Client: The target is a diguanylate cyclase from a Gemmatimonadota bacterium. Its site is a helical surface with a leucine-rich patch beside a stretch of arginines and glutamates.

Target sequence: MDLTDSLLKRVLTDNETGLCNRNGFRLEVERTFERAQRYGFPVSIVTFRCDGGGSEALVQLARRFATAVRSSDCLARTGSCELRLLLTHEDAERTDLVVNRLGQLCRDFDELCPDGLRIESTVQDEPEREEFRRLLDDL

Starting minibinder, 87 residues: SDPRLERIFQEMARVMKREVGKAKTQEQMENAIVAVASYYSVKFKKAVFESDLPPEEKEQALDQFIVRLKALIQKNVDAFFARMAAQ

Backbone model:
Amino acid sequence: MDLTDSLLKRVLTDNETGLCNRNGFRLEVERTFERAQRYGFPVSIVTFRCDGGGSEALVQLARRFATAVRSSDCLARTGSCELRLLLTHEDAERTDLVVNRLGQLCRDFDELCPDGLRIESTVQDEPEREEFRRLLDDL
Amino acid sequence: SDPRLERIFQEMARVMKREVGKAKTQEQMENAIVAVASYYSVKFKKAVFESDLPPEEKEQALDQFIVRLKALIQKNVDAFFARMAAQ
């Protein structure tokens, strides 16, 4: 990978996990929102927080989740203890299935995340501009 | 294209050239590029969201921004090494 590609990757990805970083995730969310408005599909954002586990716990979670998400999904490290997952074309019921599947991957990591893994999801069946703006402000 | 979006990109280009021009090492040049690009990526995305452009044009603007940013990074990398070789 040449230097220019490497620098662009640093702008958009987290070196420690190899996932999208916060900046890259925001870009992908905004692009997806515009497409969702145009084509009329649901968008879901799932947030995983592993307070107290440190970088090592988050990196291990990131590796596990990366094997279980589709290539069309965007998994990102958006904070030191935070992963976020962008799902397209997934309503609330199917988002719950994804969350349950990812939660199964975390059953062995209780010792790595002593305060427990917190999971929060927001599903936008028909994203409204103002509701989406509030979502972007949280990212 | 939207004049506000173009002004933001041109400001990024000017600031990146200035900060890269101050760099004395490759590491300093790289850090300057990443810092400037990260800051203006956020500013550009916010301006696209706030614009009155149709959704299709907003999507195109975000896609084009990445293409143009890559080209801008390459320009600044090339300029840095040309300057170092001339010294």
């Amino acid at each position: 990978m040449d230097l220019t590609d490497s620098l662009l990757k640093r702008v958009l990805t987290d070196n420690e996990t190899g996932l999208c970083n916060r900046n890259g995730f925001r870009l992908e969310v905004e692009r997806t929102f515009e497409r969702a408005q145009r084509y009329g599909f649901p968008v879901s954002i799932v947030t995983f927080r592993c307070d107290g586990g440190g970088s090592e716990a988050l990196v291990q979670l990131a590796r596990r989740f990366a094997t279980a998400v589709r290539s069309s999904d965007c998994l990102a490290r958006t904070g030191s203890c935070e992963l976020r997952l962008l799902l397209t074309h997934e309503d609330a019921e199917r988002t719950d299935l994804v969350v349950n599947r990812l939660g199964q991957l975390c059953r062995d990591f209780d010792e790595l995340c002593p305060d427990g893994l917190r999971i929060e999801s927001t599903v936008q069946d028909e994203p409204e501009r103002e509701e989406f703006r509030r979502l972007l402000d949280d990212l | 294209s939207d004049p506000r979006l173009e002004r933001i990109f041109q400001e990024m280009a000017r600031v990146m050239k200035r900060e890269v021009g101050k760099a004395k090492t490759q590491e300093q040049m790289e850090n300057a590029i990443v810092a400037v690009a990260s800051y203006y990526s956020v500013k550009f995305k916010k301006a696209v969201f706030e614009s009155d452009l149709p959704p299709e044009e907003k999507e195109q603007a975000l896609d084009q921004f990445i293409v143009r940013l890559k080209a801008l990074i390459q320009k600044n990398v090339d300029a840095f090494f040309a300057r170092m070789a001339a010294q």

Consultant: The binder meets that surface with its second and third helices. Every structure and binding effect we discuss is inferred by computation, and none is measured.

Client: Categorise replacing the binder's Val34 to Lys, Ser51 to Tyr and Asp63 to Tyr: affinity-enhancing, reducing or neutral. Val34 rests against target Arg10 and Val11, loop residue Ser51 grazes target Arg129, and Asp63 forms a salt bridge with target Arg31.

Consultant: Strongly affinity-reducing, by prediction. No reliable bound arrangement emerges. Placing lysine near an arginine and removing a salt bridge could both hurt, but their effects can't be separated.

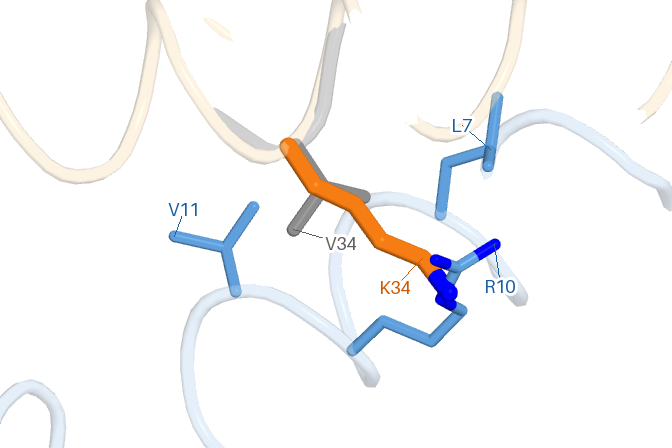
Val34 to Lys, overlaid on the earlier pose near target Leu7, Arg10 and Val11, with the old side chain gray, the new one orange and target residues blue. The close-ups each come from a single predicted structure, whose polar contacts are dashed; the description keeps to bonds found in a majority of the models.

Client: Is the binder improved by Val77 to Tyr? This third-helix valine touches target Leu3.

Consultant: It appears not; predicted binding worsens. Tyrosine still reaches Leu3, but binder Glu30 and Phe81 lose it, suggesting that the ring crowds its neighbours away.

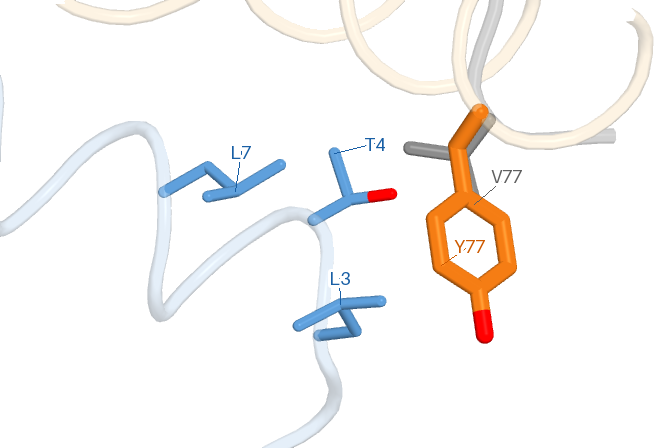
Val77 to Tyr beside target Leu3, Thr4 and Leu7.

Client: Would Leu62 to Lys strengthen the binder's grip? The leucine, on the third helix, lies against target Leu27, Glu30 and Arg31.

Consultant: No, it weakens the modelled grip. Lysine trades those contacts for a salt bridge with target Glu34, and the binder's hold slips elsewhere too. The charge pair probably can't repay the lost nonpolar packing.

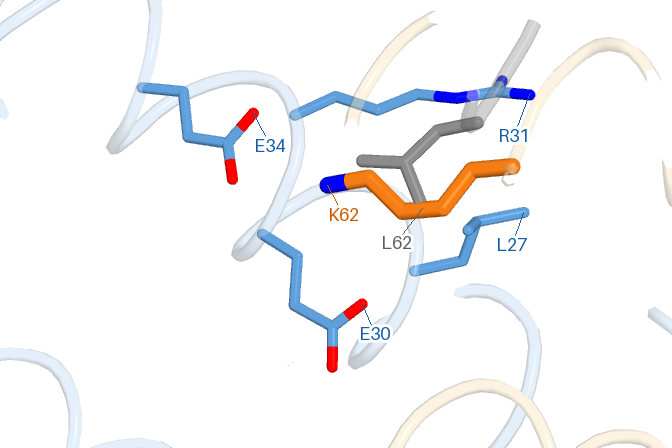
Leu62 to Lys among target Leu27, Glu30, Arg31 and Glu34.

Client: Do Val34 to Asn, Ile66 to Met and Phe81 to Tyr give a gain of affinity? On the target, the valine touches Arg10 and Val11, the isoleucine Leu27, and the phenylalanine Leu3.

Consultant: No, predicted affinity falls sharply, and the variant finds no convincing placement. Greater polarity at binder positions 34 and 81 may suit the nonpolar patch poorly, though no single replacement can be blamed.

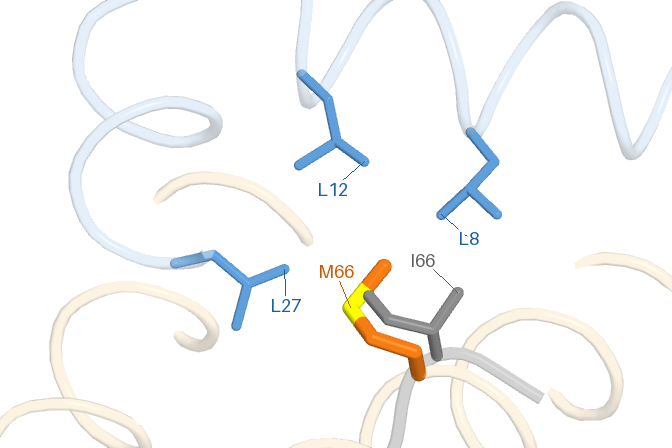
Ile66 to Met with target Leu8, Leu12 and Leu27.

Client: How would binding shift with Phe49 to His? This second-helix residue nestles against target Arg129, Phe132, Arg133 and Leu136, and its backbone hydrogen-bonds to target Glu30.

Consultant: It is predicted to strengthen, making this variant the baseline. Histidine keeps the contacts with target Phe132, Arg133 and Leu136, and both touches and hydrogen-bonds to target Glu30. Binder Lys58 gains a salt bridge with target Glu34, although binder Lys45 loses its hydrogen bonds to target Asn23. A polar ring plausibly suits these charged surroundings better.

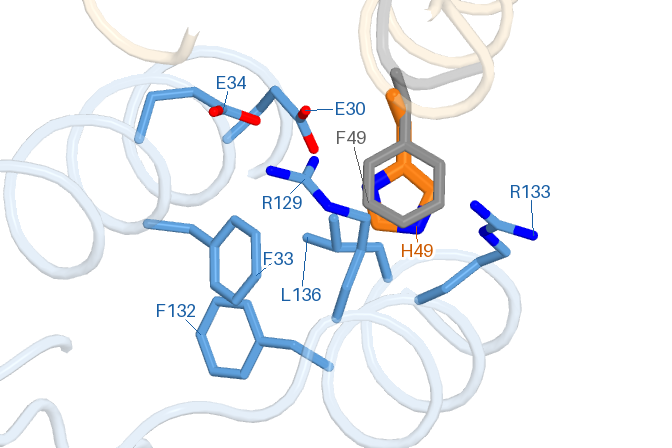
Phe49 to His near target Glu30, Arg129, Phe132, Arg133 and Leu136.

Client: Categorise Asn31 to Asp, Tyr39 to Lys and Ser41 to Arg, all on the second helix. Asn31 hydrogen-bonds to target Arg10, Tyr39 has no lasting target contact, and Ser41 skims target Val11, Asn23 and Leu27.

Consultant: Affinity-reducing, as computed. Asp31 forms a salt bridge with target Arg10, and Arg41 reaches target Leu12, Asn23 and Leu27, while binder Val34 loses target Val11. These mostly favorable-looking changes don't explain the decline.

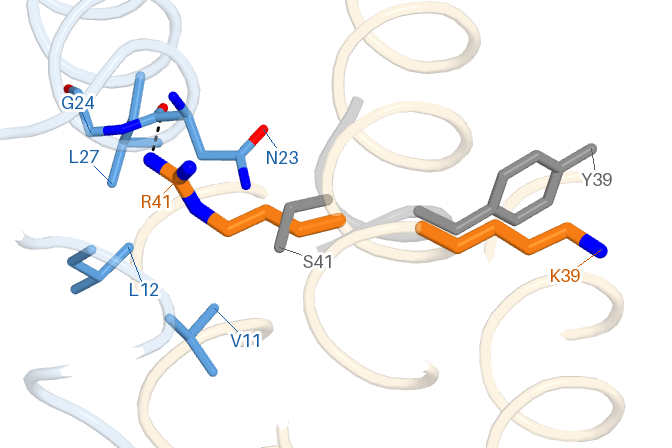
Ser41 to Arg and Tyr39 to Lys, with target Val11, Leu12, Asn23 and Leu27.

Client: Is the baseline improved by Ser41 to Arg alone, given how lightly that serine touches the target?

Consultant: It appears not; predicted binding is much worse. The arginine now settles only against target Leu12. A long, charged side chain with no acidic partner may be costly in this setting.

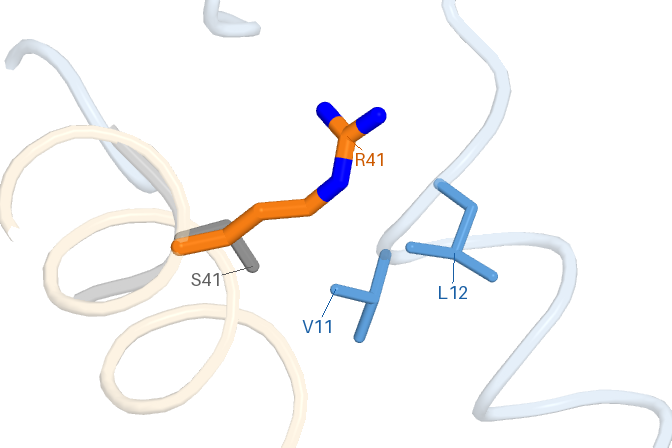
Ser41 to Arg near target Val11 and Leu12, with the old binder overlaid on the new pose.

Client: Would Ser41 to Asn, Asp63 to Leu and Phe81 to Leu tighten the grip? Ser41 makes only glancing contact, Asp63 pairs with target Arg31, and Phe81 covers target Leu3.

Consultant: No, the modelled grip weakens. Asn41 hardly reaches the target, Leu63 touches target Arg31 without pairing charges, and Leu81 has no stable contact. Losing the salt bridge and the aromatic reach may both matter.

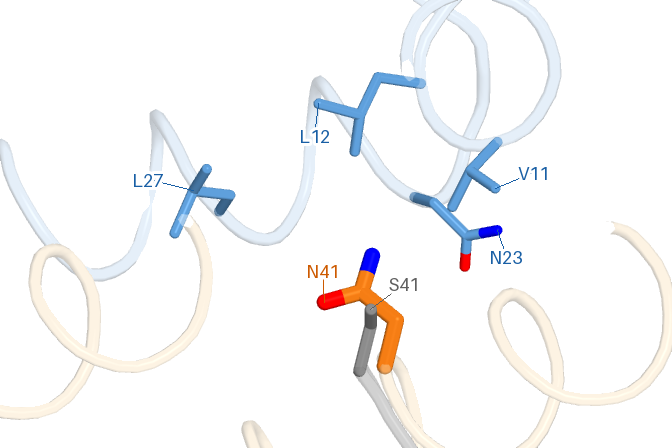
Ser41 to Asn with target Val11, Leu12, Asn23 and Leu27.

Client: Is affinity gained through Gln26 to Arg, Val34 to Tyr and Ile73 to Val? Gln26 brushes target Leu3, Val34 meets target Arg10 and Val11, and Ile73 sits against target Thr4, Leu7 and Leu8.

Consultant: No, predicted affinity drops. The new arginine rests on target Leu3 and the tyrosine keeps its predecessor's partners, but the shorter Val73 loses target Leu8. That gap is a plausible cause, though it isn't isolated.

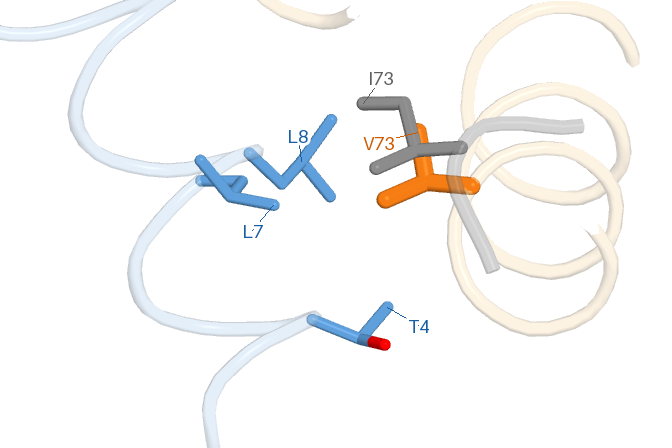
Ile73 to Val against target Thr4, Leu7 and Leu8.

Client: How would binding shift with Glu56 to Asp, Glu59 to Asp and Ile73 to Arg, along the third helix? Both glutamates pair with target Arg38, Glu59 also with target Arg35, and Ile73 contacts target Thr4, Leu7 and Leu8.

Consultant: It is expected to weaken greatly, with no dependable complex predicted. Arginine would put a charge against leucines, and the shorter aspartates might fall short of their partners.

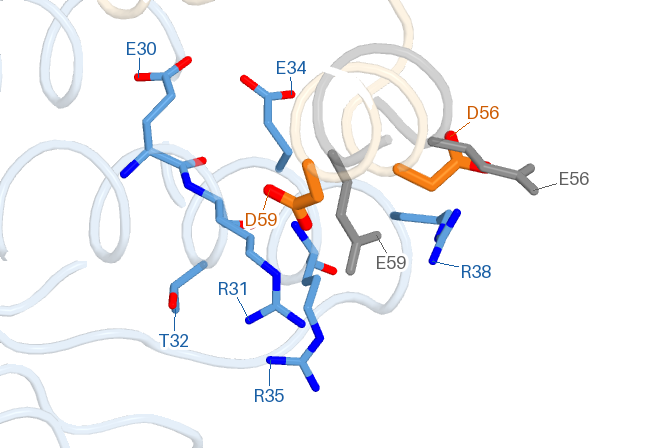
Glu59 to Asp and Glu56 to Asp, overlaid on the earlier pose near target Arg31, Glu34, Arg35 and Arg38.

Client: Categorise Gln26 to Tyr, Lys45 to Ser and Ile66 to Tyr. Gln26 grazes target Leu3, and Ile66 now touches target Leu12. Lys45 lies against target Leu27, Glu30 and the similarly charged Arg26.

Consultant: Affinity-neutral in the prediction, so the baseline stays. Tyr26 makes no lasting contact, Ser45 hydrogen-bonds to target Arg26, and Tyr66 spans target Leu12 and Leu27. These gains and reduced repulsion may offset the lysine's lost packing.

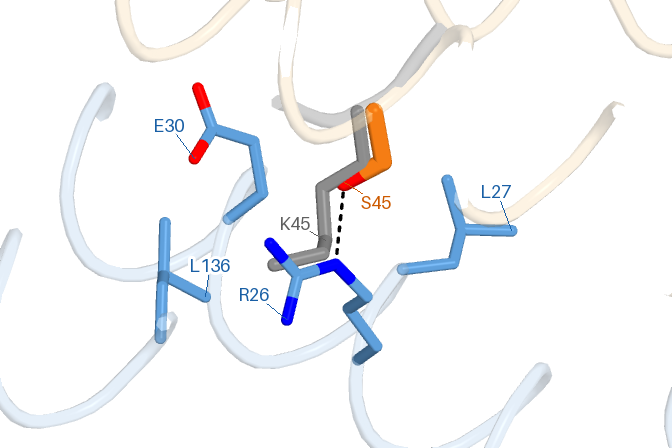
Lys45 to Ser with target Arg26, Leu27, Glu30 and Leu136.

Client: Is the binder improved by Ser41 to Arg, Lys45 to Gly and His49 to Glu, on successive helical turns? Ser41 skims the site, Lys45 touches target Arg26, Leu27 and Glu30, and His49 meets target Glu30, Phe132, Arg133 and Leu136.

Consultant: It appears so, by a large predicted margin, and this becomes the baseline. Arg41 forms a salt bridge with target Glu30, hydrogen-bonds to target Asn23 and lies along target Leu27. Gly45 scarcely touches the target, while Glu49 pairs with target Arg129 and Arg133.

Since Arg41 alone does badly, removing the lysine side chain may give it room to reach target Glu30. The credit still belongs to the combination.

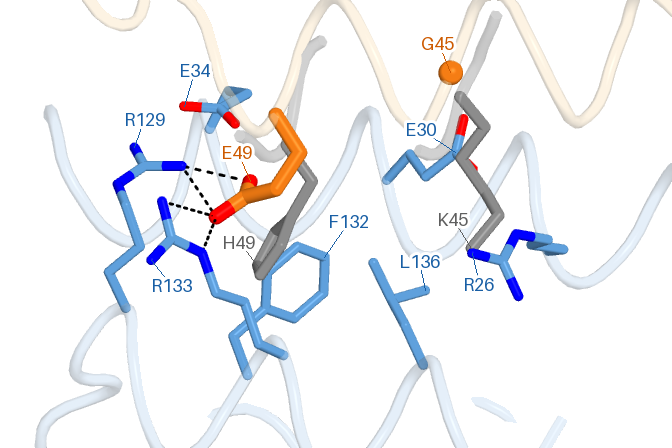
His49 to Glu and Lys45 to Gly near target Arg26, Glu30, Arg129, Phe132 and Arg133.

Client: Would Glu56 to Trp strengthen the grip? The glutamate leans on target Arg38 and pairs with its charge.

Consultant: No, predicted binding stays roughly where it is, and Glu56 is retained. Tryptophan still lies against Arg38, so contact between ring and cation may compensate for the salt bridge.

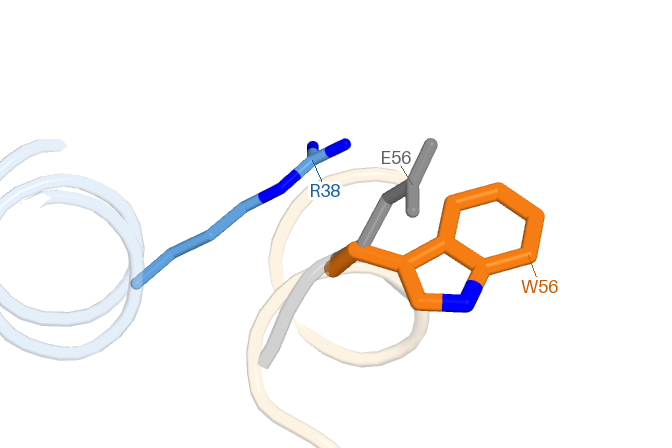
Glu56 to Trp beside target Arg38.

Client: Do Phe9 to Tyr, Val42 to Ile and Glu49 to His gain affinity? Phe9, on the first helix, has no regular target partner. Val42 touches target Arg26, while Glu49 touches target Phe132 and bridges to target Arg129 and Arg133.

Consultant: No, computed affinity is about the same, and the baseline holds. Tyr9 stays unengaged, and Ile42 adds target Asn23. His49 keeps the packing, with a hydrogen bond to target Arg129 in place of the salt bridges. Those bridges therefore seem dispensable, unless the other replacements mask their loss.

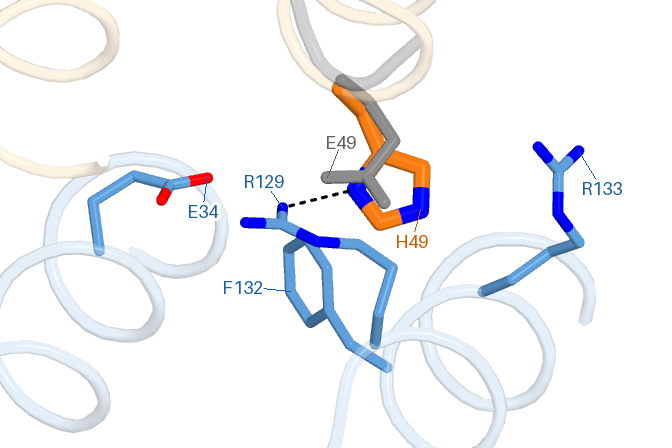
Glu49 to His with target Glu34, Arg129, Phe132 and Arg133.

Client: How would binding shift if the binder took on Arg41 to Gln? The arginine engages target Asn23, Leu27 and Glu30, close to the positive charge of target Arg26.

Consultant: It is predicted to hardly shift, so Arg41 stays. Glutamine keeps only the hydrogen bond to Asn23. Perhaps that bond matters most, or reduced repulsion balances the lost salt bridge.

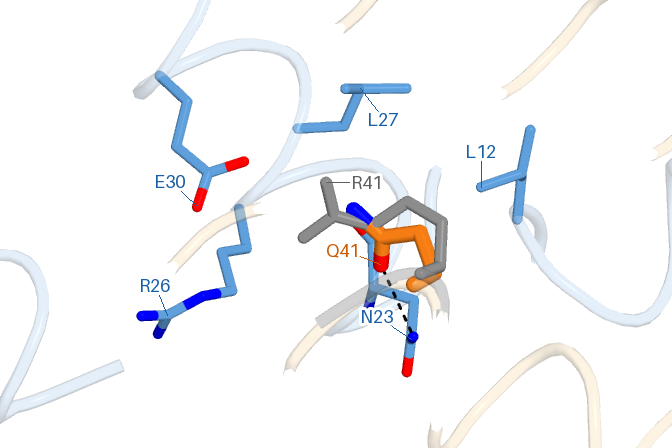
Arg41 to Gln among target Asn23, Arg26, Leu27 and Glu30.

Client: Categorise Glu56 to Gln, which removes the charge that pairs with target Arg38.

Consultant: Affinity-neutral, as modelled, and it isn't carried forward. Glutamine still rests against Arg38, suggesting that this salt bridge adds little.

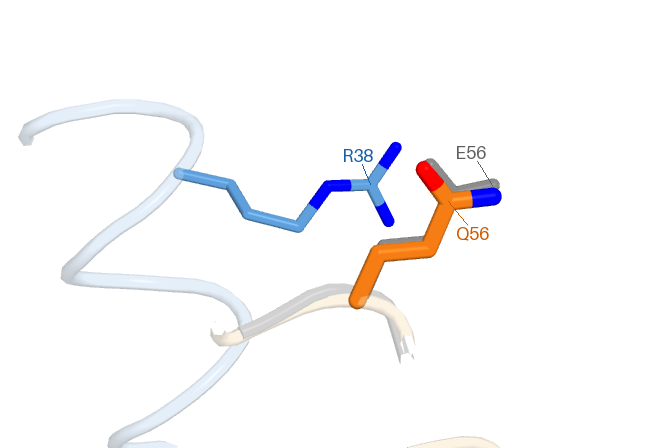
Glu56 to Gln beside target Arg38.

Client: Which design comes out best overall?

Consultant: The one carrying Ser41 to Arg, Lys45 to Gly and Phe49 to Glu, which is predicted to bind far better than the starting design.

Its sequence: SDPRLERIFQEMARVMKREVGKAKTQEQMENAIVAVASYYRVKFGKAVEESDLPPEEKEQALDQFIVRLKALIQKNVDAFFARMAAQ

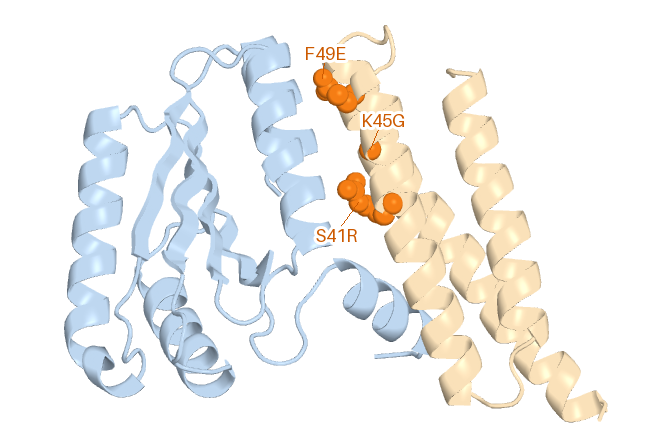
The whole final complex, with the target pale blue, the binder pale orange and side chains that differ from the start as orange spheres.

Client: What does this target want from a binder?

Consultant: The predictions favor well-fitted nonpolar side chains against its leucines. Binder Leu62 and Ile66 cover target Leu27, while binder Ile73, Val77 and Phe81 cover the patch of target Leu3, Leu7 and Leu8. Around these, the best design sets acids against target arginines: binder Glu30 against Arg10, binder Glu59 against Arg31 and Arg35, and binder Asp63 against Arg31. Binder position 56 tolerates neutral side chains that keep contact with target Arg38.

Binder positions 41, 45 and 49 are best designed together. The favored arrangement has arginine or glutamine at 41 hydrogen-bonding to target Asn23, glycine at 45, and glutamate or possibly histidine at 49 facing target Arg129 and Arg133.

In the binder, the predictions discourage lysine at 62, tyrosine at 77, and arginine at 41 while Lys45 remains. Combined replacements also suggest, less firmly, keeping Val34 and neither shortening nor charging Ile73. A new salt bridge is no assurance of better predicted binding, especially when it costs existing packing.